A binder for this site on an HPt domain-containing protein faces a mixed surface: helices on which alanines and larger hydrophobic side chains lie among threonines and acidic residues. The chemical problem is to cover the nonpolar patches without burying the neighboring polar groups unpaired.

Target sequence: MTYVENYIMDYQPQDILDENIVAELLDVGDAEFLQDLFETYIQDAHEKIDGMTKALATQDANTLGKLAHTFKGASGNIGAIKLSQIAEKLQHMGHQDQLEGVEAVVADLIELYQLVEQAMKVKMQELQ

Starting nanobody (VHH) sequence: QVQLAESGGGLVQPGGSLRLSCSASGGIDSFYVVGWYRQAPGKQRELVASIALTERSPTNYADSVKGRFTISRDNVEKRVYLEMNNLKPEDTAVYYCNAIRGISLYWGQGTQVTVSS

Here is the predicted structure of the unmutated complex.
């Protein structure tokens, strides 16, 4: 039998993408605004996460913390609340130059980010 | 599509040794960081050891395994190993290889390690 993602956590839908925050964004803007926001977030997230994984490999705590800080804010703004919380943990670890165990936190961030990206793509498709 | 494969698990007596191996389709060298995680029944997964695949290949270990486990890379065989010595019943778990490249994270299917009399 296949255990496809051995460490995939059981996230509630609100942990992935908060429906109330997304609804508020749709109320403030329109569907085109939300699509542009999500596309911009995804493009920026790819750059930030790649930067964080490179900083991990080179043990660059300062860069890791700075990228995590920005990623925390962006993720919270689009309703990825749990992802923002994981980024906050990475920000603090990088700021304190405390890299022990940081690999596991980065792994958690990547796993949840992939679920967030998928949820955002489903939402953008629904608005078309 | 990258696939990770673990080998080397099994049943061993306390004080014994095992060597786990991790390989990837297309080779392990392109990854930024490779790690070994373990998960015992009813517990959360924990990082056991990691190695960055940079020139200096720095390593990290969980406190519970320092001095007993060694993570290493083999550039010729393109594998990452976890050499586990002086095994204890507390080390019993499914062990997973994990690799990070860019924005992607990959897991193997896991290999059982059982330390029992």

Residues are numbered sequentially along each chain, not by an antibody scheme, and every edit is to the binder. All structures and effects here come from computational prediction of the interface, and none has been confirmed by experiment.

## Mutant 1: V33Y

V33Y, in CDR1, is computed to be strongly unfavorable relative to the starting design. The valine rests against target L56 and A57, whereas the tyrosine mutant cannot be placed reliably on the target. This patch probably leaves too little room for an aromatic ring.

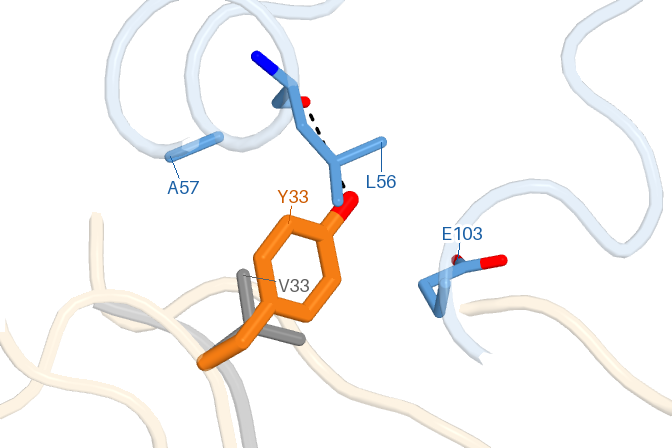
V33Y with target L56, A57 and E103, showing the old side chain in gray, the new one in orange and target residues in blue. The close-ups each come from a single predicted structure, whose polar contacts are dashed; the text counts only contacts that most of the models share.

## Mutant 2: A52D

With A52D in CDR2, the modelled interface deteriorates sharply. The alanine meets target A57, and with aspartate no dependable binding orientation emerges. A likely cause is the cost of stripping water from a carboxylate beside a methyl group.

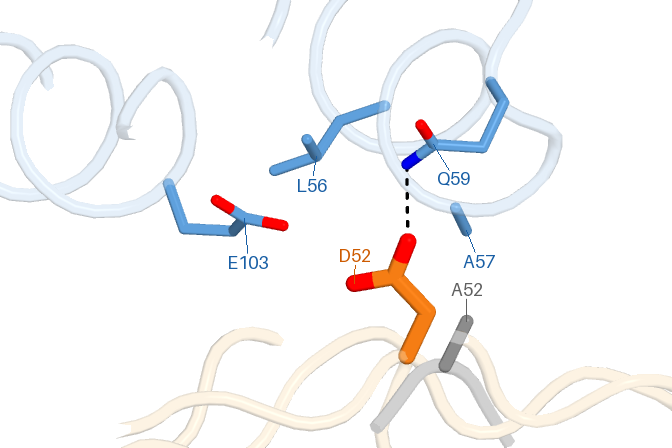
A52D with target L56, A57, Q59 and E103.

## Mutant 3: A52G and P58R

The CDR2 pair A52G and P58R is computed to be unfavorable. Glycine gives up most of the alanine's contact with target A57. Arginine keeps the proline's contact with target Q59, reaches target T58 and forms a backbone-to-backbone hydrogen bond with target A57. Binder I103 also trades target D50 for Y113. Losing the methyl group may outweigh the gains, but neither edit is isolated.

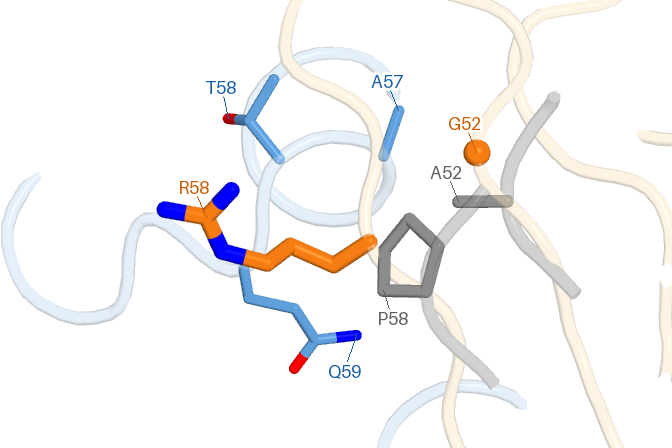
A52G and P58R with target A57, T58 and Q59.

## Mutant 4: P58A

P58A leaves the modelled interface essentially unchanged and is not kept. Alanine only grazes target Q59, which suggests that the proline's packing there contributes little.

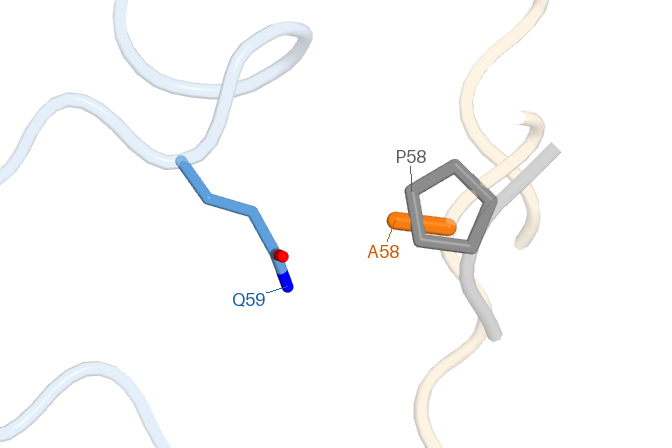
P58A beside target Q59.

## Mutant 5: T54K and P58L

Together, T54K and P58L in CDR2 are computed to be highly unfavorable. Like the residues they replace, lysine lies against target A57 and leucine against target Q59. Binder framework residue Y96 loses target Y3, but the contacts do not explain so large a decline.

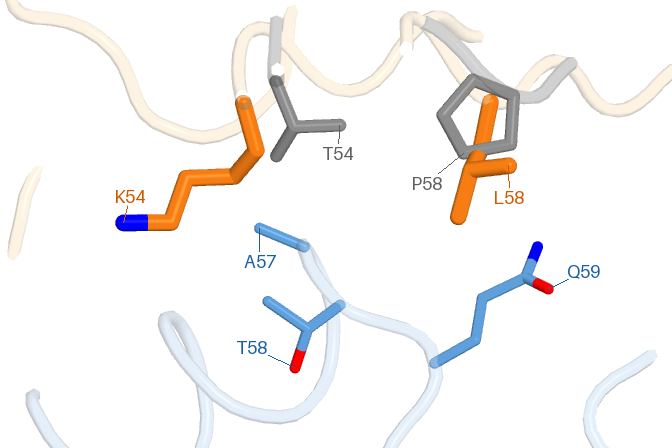
T54K and P58L with target A57, T58 and Q59.

## Mutant 6: G102M and L105V

When CDR3 takes G102M and L105V, the modelled interface deteriorates. Originally the glycine backbone hydrogen-bonds to target T53, and the leucine covers target A107, I110 and E111. The mutant docks differently, with methionine at target G76, a backbone hydrogen bond to target N77, and valine at target E24. Either edit could have unsettled the original arrangement.

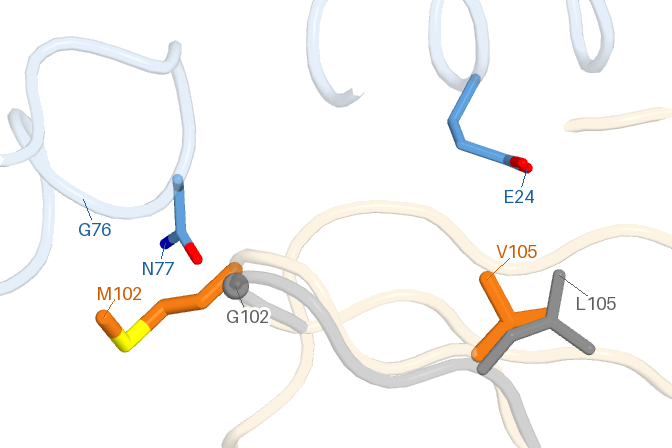
G102M and L105V with target E24, G76 and N77, the old binder overlaid on the new pose.

## Mutant 7: R56E and I103V

With R56E in CDR2 and I103V in CDR3, the modelled interface improves. Binder position 56 has no consistent target contact before or after. The shorter valine keeps the isoleucine's packing against target H46 and I49, leaves target D50 and gains a backbone hydrogen bond to target Q114. The loop may seat better as a result, although R56E could also contribute. Both edits are carried forward.

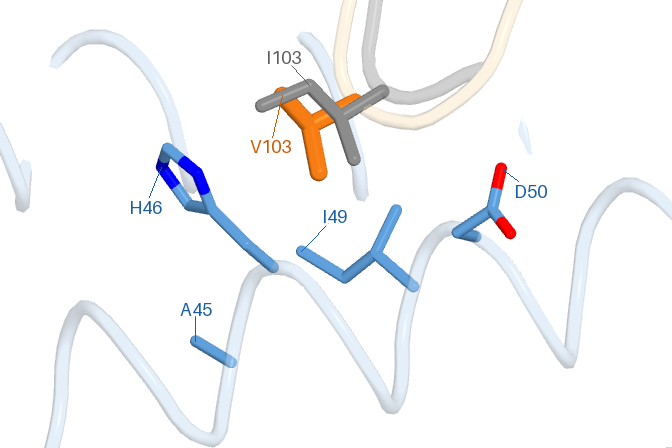
I103V with target A45, H46, I49 and D50.

## Mutant 8: Y32Q and A52M

Y32Q in CDR1 with A52M in CDR2 is computed to be about neutral against the best design so far, and neither is kept. The tyrosine hydrogen-bonds to target D50 and lies along target T53 and K54, while the alanine touches target A57. In the mutant the binder relocates, putting glutamine on target F33 and methionine on target G29 and D30. The tie therefore says little about whether the original site tolerates these edits.

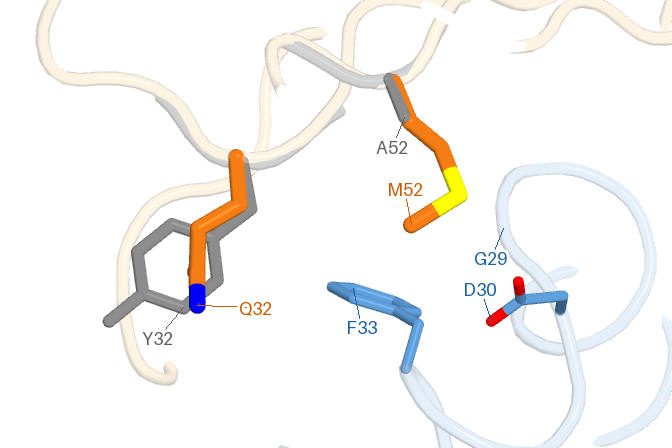
Y32Q and A52M with target G29, D30 and F33, the old binder overlaid on the new pose.

## Mutant 9: S30R

S30R, in CDR1, is computed to be favorable and joins the best design so far. Neither serine nor arginine holds a steady contact with the target, though binder V103 now also reaches target Y113. Long-range attraction to the acidic target or a subtle loop adjustment is plausible, but the contacts establish neither.

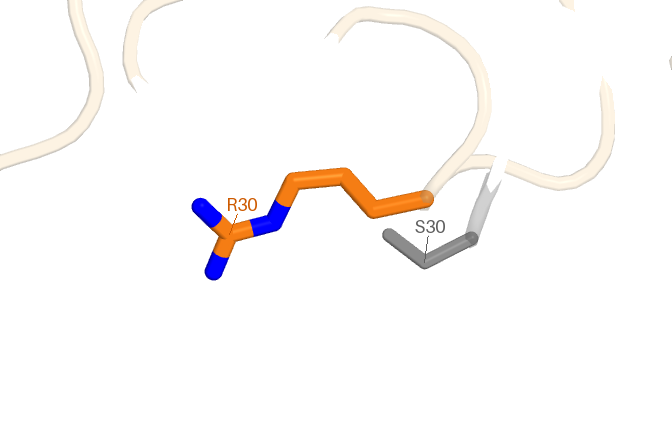
S30R, with no target residue near enough to be drawn.

## Mutant 10: G102V

After G102V in CDR3, the modelled interface deteriorates severely. Glycine makes a backbone hydrogen bond to target T53, while the valine mutant has no trustworthy placement. A side chain branched at its beta carbon may crowd the helix or disfavor the loop shape that glycine permits.

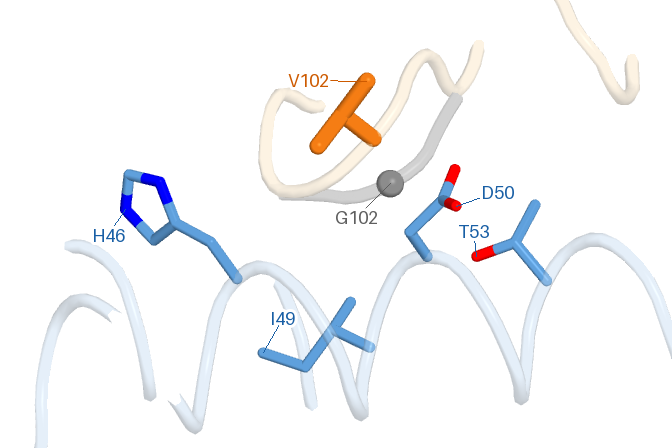
G102V with target H46, I49, D50 and T53.

## Mutant 11: P58Y, R101K and S104E

With P58Y in CDR2 and R101K and S104E in CDR3, the modelled interface improves, and all three edits are retained. Tyrosine spans target T58 and Q59, where proline reaches only the latter. The CDR3 positions stay peripheral: lysine brushes target D50 as well as T53, and glutamate, like serine, skims target Q114. Binder Y96 gains contact with target Y7. Broader coverage by the new ring is a reasonable explanation, but no single edit can be credited.

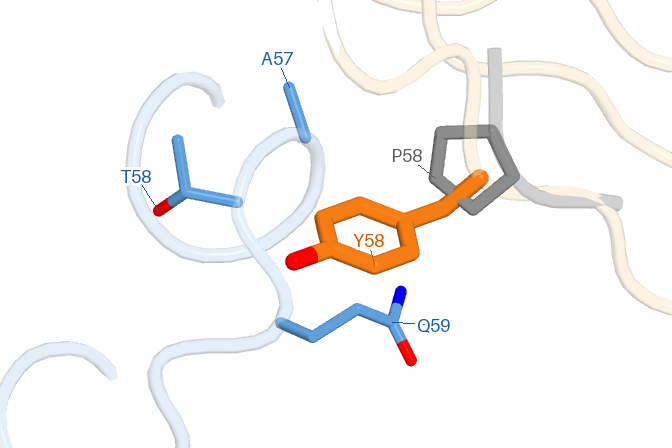
P58Y with target A57, T58 and Q59.

## Mutant 12: A52F and V103I

A52F, combined with the reversion V103I, is computed to be unfavorable. Phenylalanine extends beyond target A57 to Q59 and E103, and isoleucine keeps the valine's contacts. However, binder Y32 loses its hydrogen bond to target D50, binder R45 its salt bridge to target D108, and binder Y58 its contact with target T58. The added bulk may nudge the binder out of register.

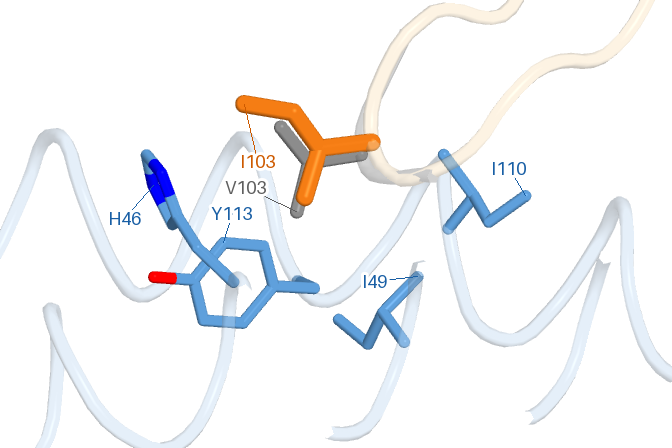
V103I with target H46, I49, I110 and Y113.

## Mutant 13: V33W and V103S

V33W in CDR1 and V103S in CDR3 make the modelled interface deteriorate greatly. Tryptophan keeps target L56 but exchanges target A57 for E103 and V106. Serine preserves the backbone hydrogen bond to target Q114 and contact with target I49, yet loses target H46 and Y113. Binder W107 also separates from target Y7. Crowding at one position and lost nonpolar packing at the other could both contribute.

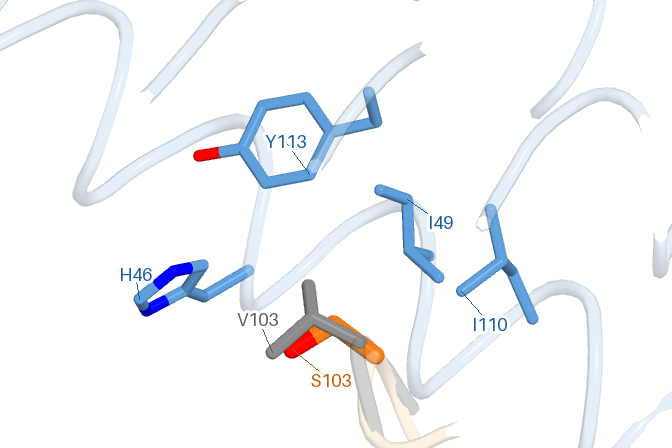
V103S with target H46, I49, I110 and Y113.

## Mutant 14: G102I and E104D

The CDR3 edits G102I and E104D are computed to be strongly unfavorable. Beforehand, the glycine hydrogen-bonds to target T53 and the glutamate hardly reaches target Q114; afterward the binder's position is uncertain. The resemblance to G102V points to beta branching, though a role for E104D cannot be excluded.

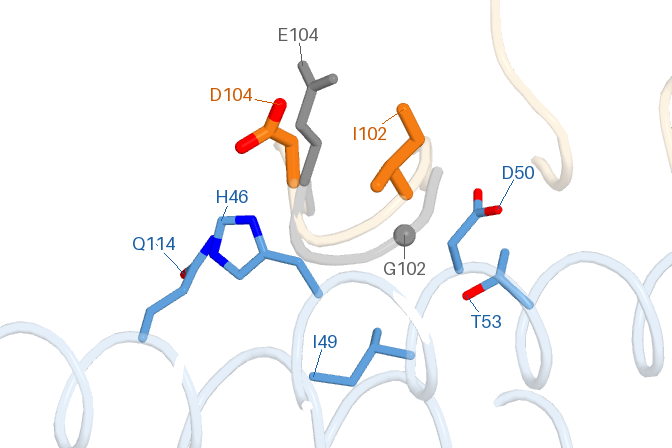
G102I and E104D with target H46, I49, D50, T53 and Q114.

## Mutant 15: G102N

With G102N alone, the modelled interface deteriorates. Asparagine retains the backbone hydrogen bond to target T53 and adds packing and a hydrogen bond with target D50, but binder Y96 and W107 both lose target Y7. Making room for a side chain here may cost framework contact elsewhere.

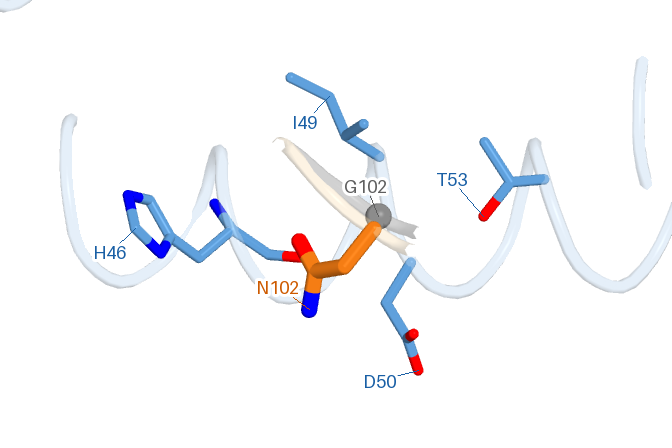
G102N with target H46, I49, D50 and T53.

## Mutant 16: G102D

G102D is computed to be unfavorable. The backbone hydrogen bond to target T53 survives, but the new carboxylate sits against target D50, and binder W107 loses its packing with target E111. Charge repulsion may contribute, although the decline with neutral asparagine suggests that having a side chain at all is part of the cost.

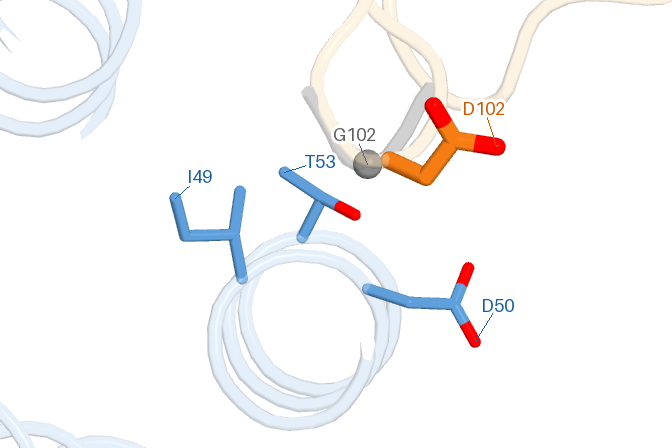
G102D with target I49, D50 and T53.

## The final design

The best design overall is mutant 11, which carries S30R, R56E, P58Y, R101K, I103V and S104E. Its interface is confidently predicted and is computed to be far more favorable than that of the starting design.

Final sequence: QVQLAESGGGLVQPGGSLRLSCSASGGIDRFYVVGWYRQAPGKQRELVASIALTEESYTNYADSVKGRFTISRDNVEKRVYLEMNNLKPEDTAVYYCNAIKGVELYWGQGTQVTVSS

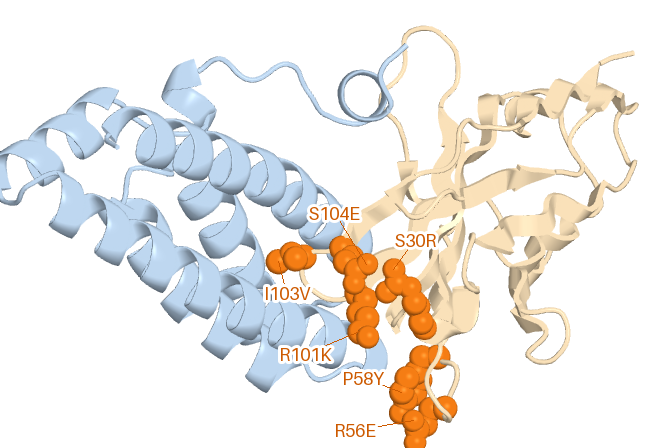
The whole final complex, with the target in pale blue, the binder in pale orange and side chains that differ from the start as orange spheres.

## What this target wants

The predictions favor compact binder residues against the helix running from target H46 to T58. The clearest case is binder G102, whose backbone hydrogen-bonds to target T53: every mutant replacing it fares worse, the beta-branched ones most of all. Small nonpolar side chains, binder V33 and A52, suit the patch at target L56 and A57. Valine at binder position 103 fits target H46, I49 and Y113, though that position is only ever edited alongside another.

Larger residues surround this center. Binder Y32 hydrogen-bonds to target D50, binder Y58 covers target T58 and Q59, and the aliphatic binder residues I100 and L105 lie over target A107 and I110. Polar partners, never edited here, meet other acids: binder R45 pairs with target D108 and E111, binder W107 with target E111, and binder S50 with target E103. Arginine is favored at binder position 30, but two retained edits introduce glutamate, so there is no simple rule of adding positive charge.

The predictions argue against aromatic bulk or buried charge at the target A57 patch, and against any side chain at binder position 102. They favor preserving the fit of the whole interface, framework included, over gaining a local contact.